# Editing a minibinder against a hydrogenase maturation protease

The target is a hydrogenase maturation protease from Candidatus Hadarchaeia.

Target sequence: MSERKLVVGLGNILLKDEGVGVRCVELLRSRNLNQDVKIVDGATMGFDLLEEMRGFDRVVLVDAVDMGKEPGYIASFGAEELLKVAGGKKFSLHEFNLVDVIQLGKKLGYPMDKVRIVGIQPAEVGWGSRLSKIIEEKLPELAGRVLREISD

The starting design is a 93-residue minibinder: SSEESLEERKEELKEKLEEQIEEFKEYLSEEVQEELEEIIEEYLGDEEMGLSEEFLEDMFRAMFDVIFDNITGYPEKYLKLFKNIKNVLLSFL

The target's site includes the hydrophobic helix residues F47, L50, L104 and L108, charged residues such as D48 and K107, and a loop carrying F91, S92, L93 and H94. The binder meets it mainly with helices 3 and 4.

All structures and outcomes here are computed rather than measured, and real binding may differ. Each trial edits the best design so far, called the parent, and every edit is in the binder.

## Trial 1

Q: What do F60→L and L90→V do?

A: Together they are predicted to be neutral, so the parent stays. Binder L60 still touches target F91, S92 and L93, and binder V90 still reaches target L93. Both positions seem to tolerate a smaller hydrophobic side chain.

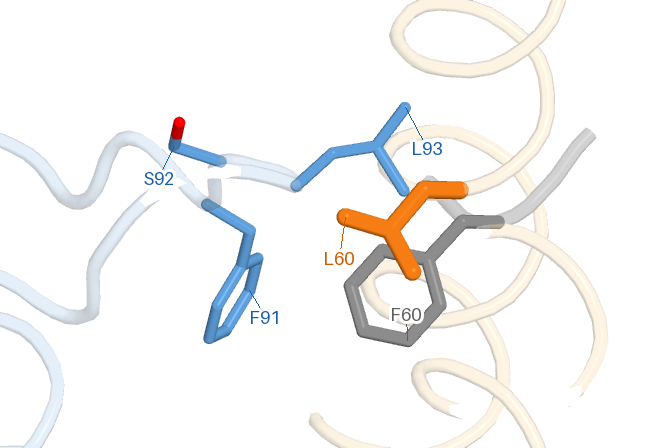
F60→L beside target F91, S92 and L93, with the old side chain gray, the new one orange and target residues blue. In every panel, a dashed line is a polar contact in that particular model; the text follows the consensus of the predictions, so the two can differ.

## Trial 2

Q: How do F68→E and L79→V fare?

A: Computed binding goes down sharply. In the parent, F68 lies against target F91, Q103, L104 and K107, and L79 against target F47, L50 and L108. The variant cannot be placed reliably, but adding a charge and shortening a side chain plausibly weakens this packing.

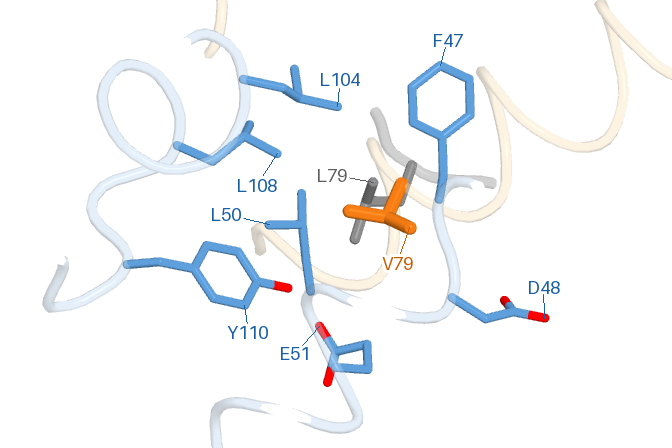
L79→V near target F47, L50 and L108.

## Trial 3

Q: What follows from L79→F and L89→E?

A: The variant is a far poorer predicted binder, and its position is uncertain. Phenylalanine may fit badly where leucine meets target F47, L50 and L108, while glutamate brings charge to a hydrophobic contact with target L93. Either could be responsible.

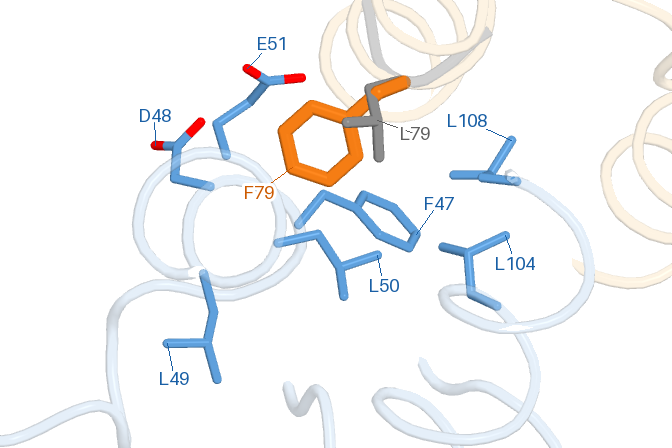
L79→F near target F47, L50 and L108.

## Trial 4

Q: What happens with E57→W, F60→K and F68→A?

A: They come out far behind in the prediction, with no dependable binding geometry. The parent's E57 hydrogen-bonds to the backbone of target L93, and both replaced phenylalanines touch target F91. These edits probably disturb several holds on the loop at once.

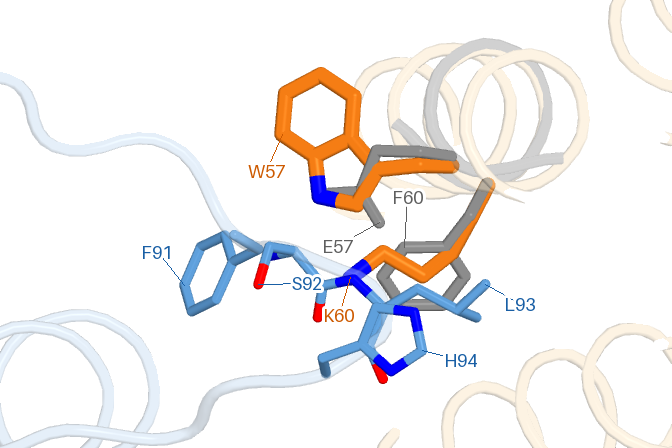
E57→W and F60→K overlaid on the parent's pose, beside target F91 through H94.

## Trial 5

Q: How does the design respond to E57→Q and K83→M?

A: The pair is predicted to be deleterious, and the complex is uncertain. Both edits remove a charge while roughly preserving size. Methionine cannot form the salt bridge that binder K83 makes with target D48, and glutamine may hold the backbone of target L93 less well.

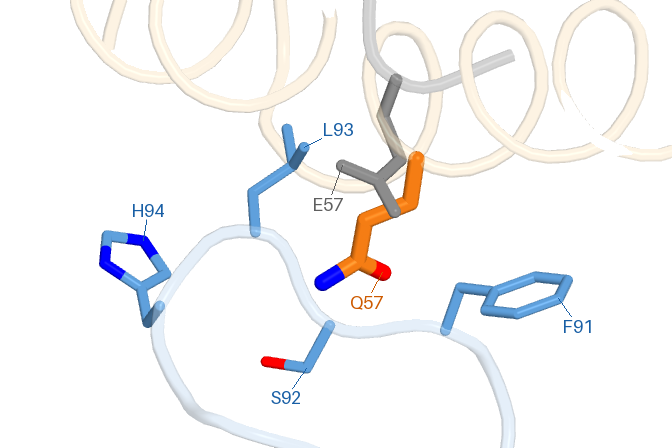
E57→Q beside target S92, L93 and H94.

## Trial 6

Q: What is the effect of E57→I, F60→H and F64→N?

A: Computed binding goes down steeply, and no clear arrangement emerges. Isoleucine cannot make glutamate's side-chain hydrogen bond. The other edits put more polar groups where the parent's rings cover target F47, F91 and L93, probably a poor match.

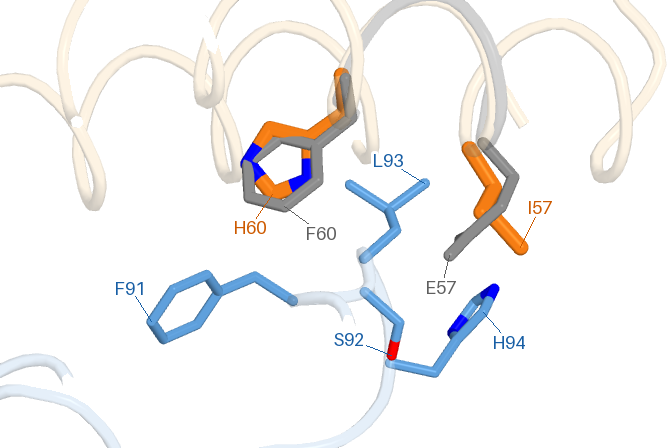
E57→I and F60→H overlaid on the parent's pose, beside target F91 through H94.

## Trial 7

Q: What comes of L56→I, F68→Y and K77→A?

A: The variant comes out ahead in the prediction and becomes the parent. Binder I56 rests against target L93, which leucine only grazed. Binder Y68 keeps contact with target F91, L104 and K107 and adds a hydrogen bond to the backbone of target Q103. Position 77 makes no lasting contact either way. The new packing and bond may both help, though neither is isolated.

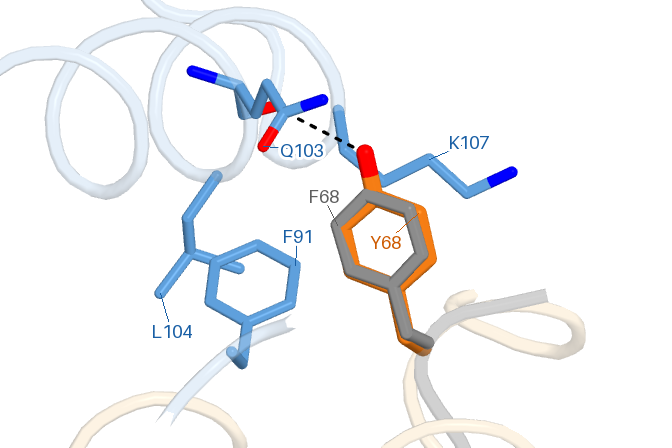
F68→Y among target F91, Q103, L104 and K107.

## Trial 8

Q: Where do E37→D and Y68→V leave the design?

A: It is far inferior by the score and cannot be docked with confidence. The parent's E37, on helix 2, has no stable target contact. Suspicion therefore falls on valine, which lacks tyrosine's reach and hydroxyl group.

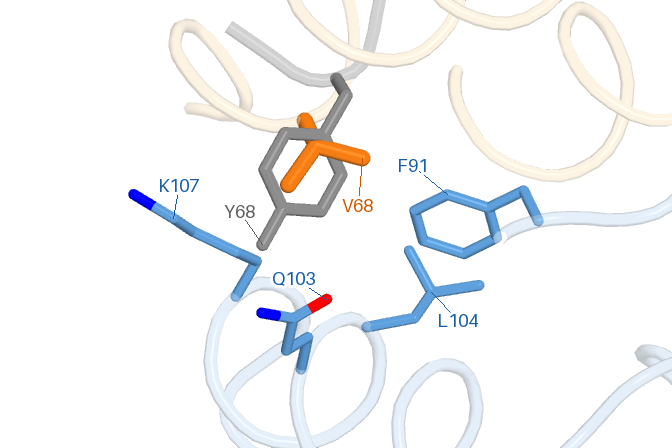
Y68→V among target F91, Q103, L104 and K107.

## Trial 9

Q: How do E57→R, F82→L and L90→E compare with the parent?

A: They are predicted to be strongly deleterious, leaving the interface unresolved. Arginine reverses the charge of a residue that hydrogen-bonds to target S92 and L93. Leucine offers less surface to target F47 and L104, and glutamate probably suits target L93 poorly.

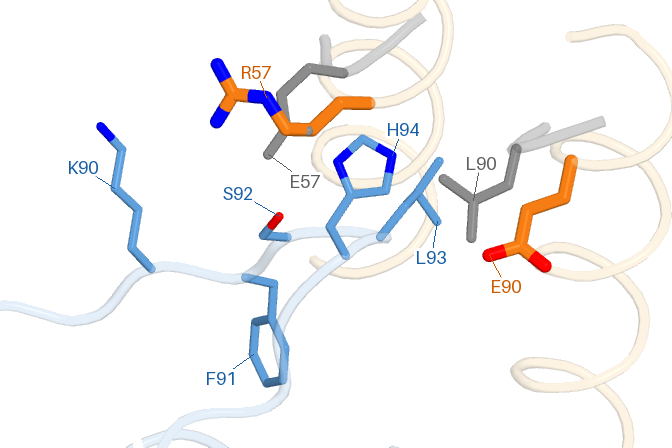
E57→R and L90→E beside target K90 through H94.

## Trial 10

Q: What do E57→Y, L79→E and F82→E bring?

A: They give a much poorer predicted binder, with no trustworthy placement. The parent's L79 and F82 cover target F47, L50, L104 and L108, where burying carboxylates would likely be costly. Tyrosine may also disrupt the hydrogen bonds to the target loop.

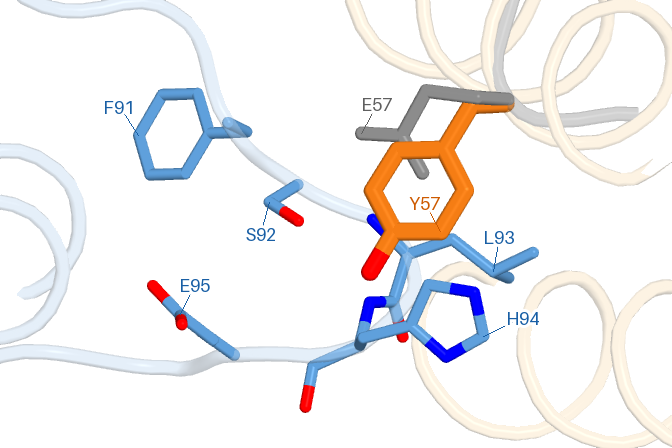
E57→Y overlaid on the parent's pose, beside target F91 through E95.

## Trial 11

Q: What happens with E53→D and F60→Y?

A: Computed binding goes up, and both edits carry forward. The shorter D53 keeps its hydrogen bond to target H94 and now also nestles against it. Binder Y60 touches target S92 and L93 but leaves F91, whose backbone gains a hydrogen bond from binder R61. The pair may improve the fit along the loop.

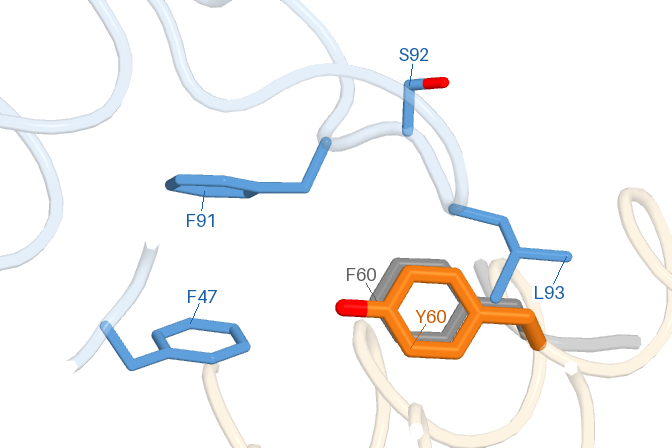
F60→Y near target F47, F91, S92 and L93.

## Trial 12

Q: How do Y68→V, I71→V and K86→R fare?

A: They come out far behind in the prediction. Binder position 68 loses target F91 and L104, and position 71 loses target K107. Binder R86 gains a hydrogen bond to the backbone of target L93, while binder D53 loses its bond to target H94. With trial 8, this suggests that valine is too small at 68.

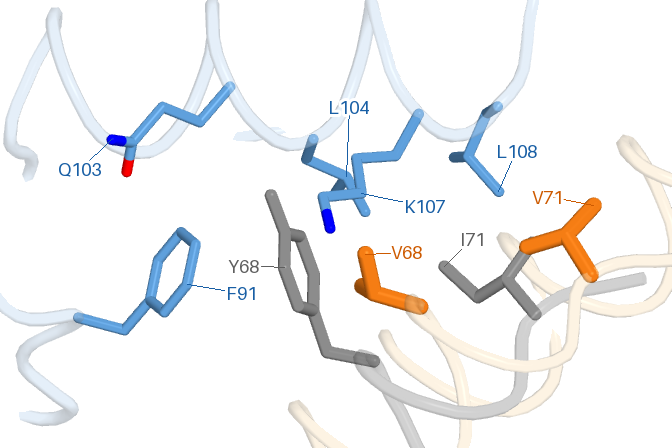
Y68→V and I71→V near target F91, L104, K107 and L108.

## Trial 13

Q: What follows from Y68→Q, L79→E and F82→P?

A: Computed binding goes down greatly, and the modelled complex is unreliable. All three edits replace side chains that cover hydrophobic target residues, including F47, L104 and L108. Proline may also distort binder helix 4.

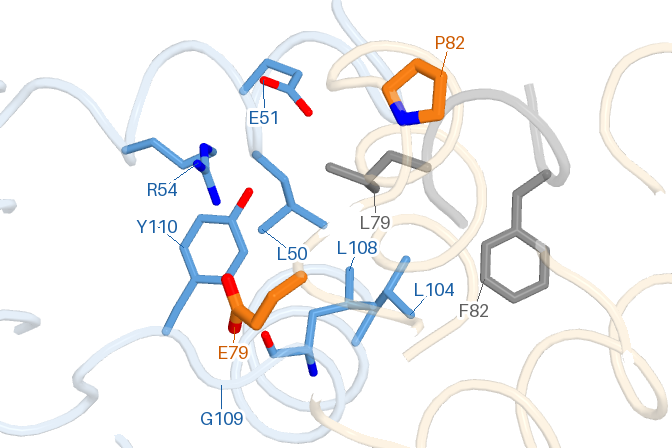
L79→E and F82→P overlaid on the parent's pose, near target L50, L104 and L108.

## Trial 14

Q: What do M63→V and L89→F do?

A: The variant is superior by the score and becomes the parent. The larger F89 settles against target L93, which leucine hardly reached, and the binder's own L93 joins that contact. Binder E57 takes over from D53 in bonding to target H94 and releases target S92. Position 63 has no persistent target contact, so the added packing is the likelier, though unproven, cause.

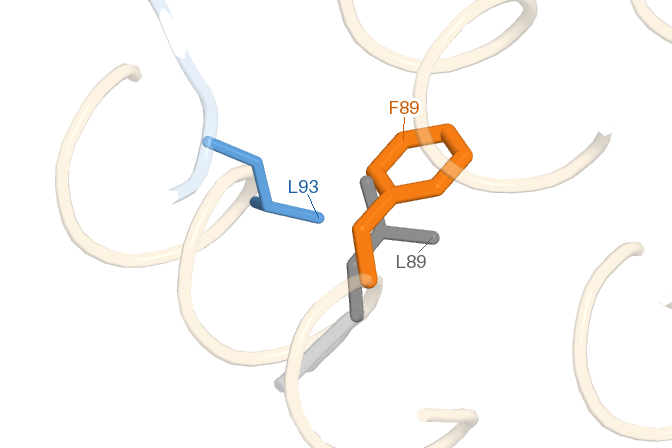
L89→F beside target L93.

## Trial 15

Q: What is the effect of E76→Y, F82→M and F89→A?

A: The set is predicted to be highly deleterious. Binder position 76 sheds a like-charge approach to target E51 but also its salt bridge with target R54. Binder M82 keeps target L104 and loses F47, while binder A89 still touches target L93. The lost bridge and rings may all contribute.

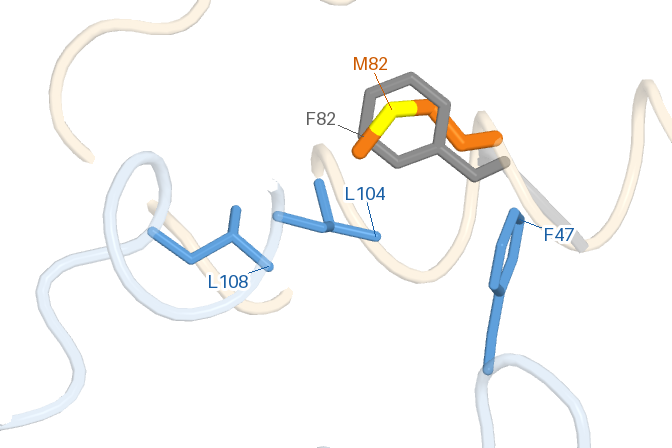
F82→M near target F47, L104 and L108.

## Trial 16

Q: How does the design respond to E57→N, Y78→F and K83→Y?

A: It is a far poorer predicted binder, with no settled orientation. Tyrosine cannot keep the salt bridge to target D48, and asparagine may fall short of target H94. The parent's Y78 only brushes target L108, so the contacts say little about that edit.

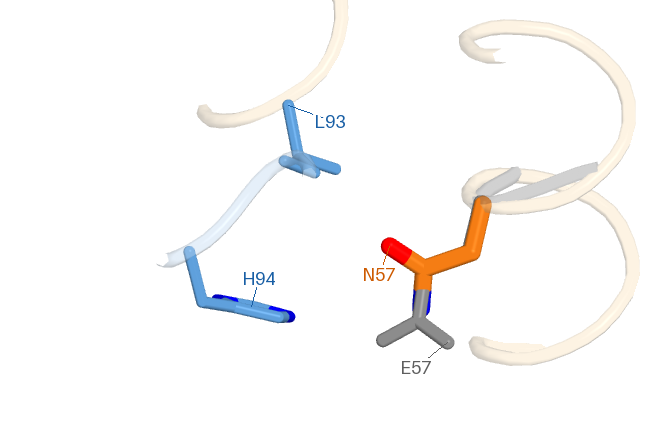
E57→N overlaid on the parent's pose, beside target L93 and H94.

## Trial 17

Q: What comes of Y68→W, L79→Q and K83→R?

A: The variant is far inferior by the score. Binder W68 keeps the packing but lacks the hydrogen bond to target Q103, and binder R83 preserves the bridge to target D48. Binder Q79 trades hydrophobic contacts for hydrogen bonds to target Y110 and the F47 backbone, and binder F64 loses target F47. The new bonds apparently do not repay these losses.

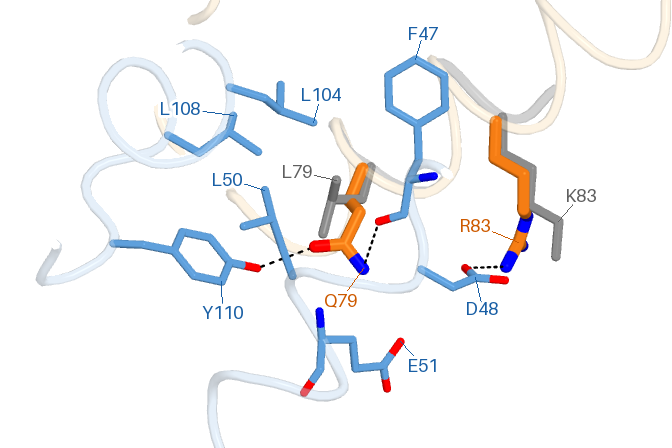
L79→Q and K83→R near target F47, D48, L50 and Y110.

## Trial 18

Q: Where do V66→I, K86→I and L93→A leave the design?

A: Computed binding goes up, and all three are kept. Binder I86 touches target F47 and F91, where lysine touched F47 and L93, and an uncharged side chain plausibly suits those rings. Binder A93 still meets target L93, and I66 makes no steady contact. Binder R61 also gains a salt bridge with target D100, so no single cause stands out.

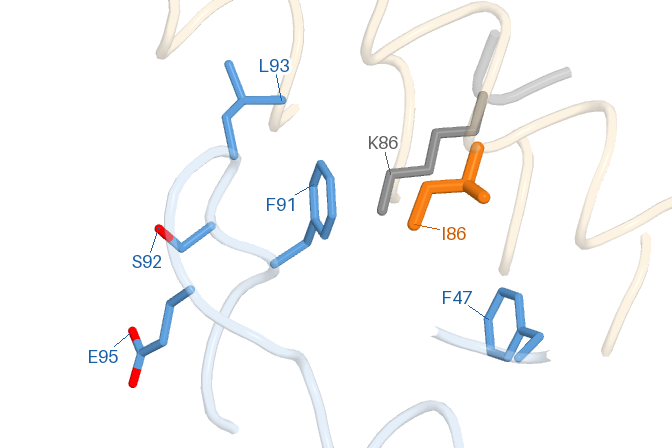
K86→I near target F47, F91 and L93.

## What this target wants from a binder

The best design comes from trial 18 and is a far better predicted binder than the start. It carries E53→D, L56→I, F60→Y, M63→V, V66→I, F68→Y, K77→A, K86→I, L89→F and L93→A.

Final sequence: SSEESLEERKEELKEKLEEQIEEFKEYLSEEVQEELEEIIEEYLGDEEMGLSDEFIEDMYRAVFDIIYDNITGYPEAYLKLFKNIINVFLSFA

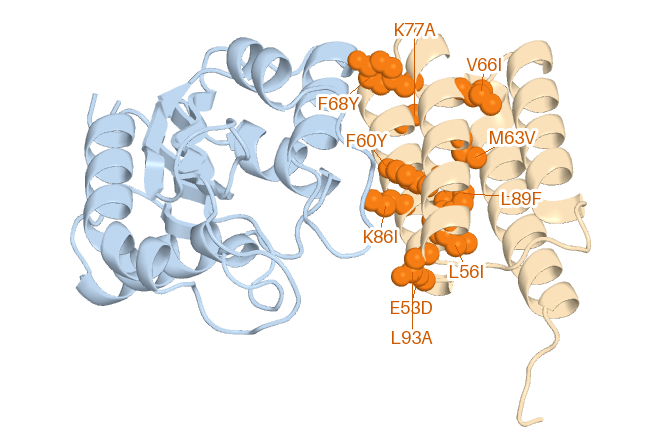
The final complex, with the target pale blue, the binder pale orange and side chains that differ from the start as orange spheres.

The predictions favor hydrophobic cover for target F47, L50, F91, L104 and L108, supplied by binder I71, L79, F82 and I86, with tyrosine at 60. They also favor tyrosine at binder position 68, where it combines packing with a hydrogen bond to the backbone of target Q103, and nonpolar side chains at 56 and 90 around target L93. Binder F89 is retained, although its contact does not persist in the final complex.

The favored polar contacts join binder D53 to target H94, E57 to the target L93 backbone, R61 to target D100, and K83 to target D48.

Because edits come in groups, lessons about single positions remain inferences. The predictions favor avoiding small or charged residues at 68, replacements for L79 or F82, acidic side chains against the hydrophobic surface, and loss of the charges at 57 and 83.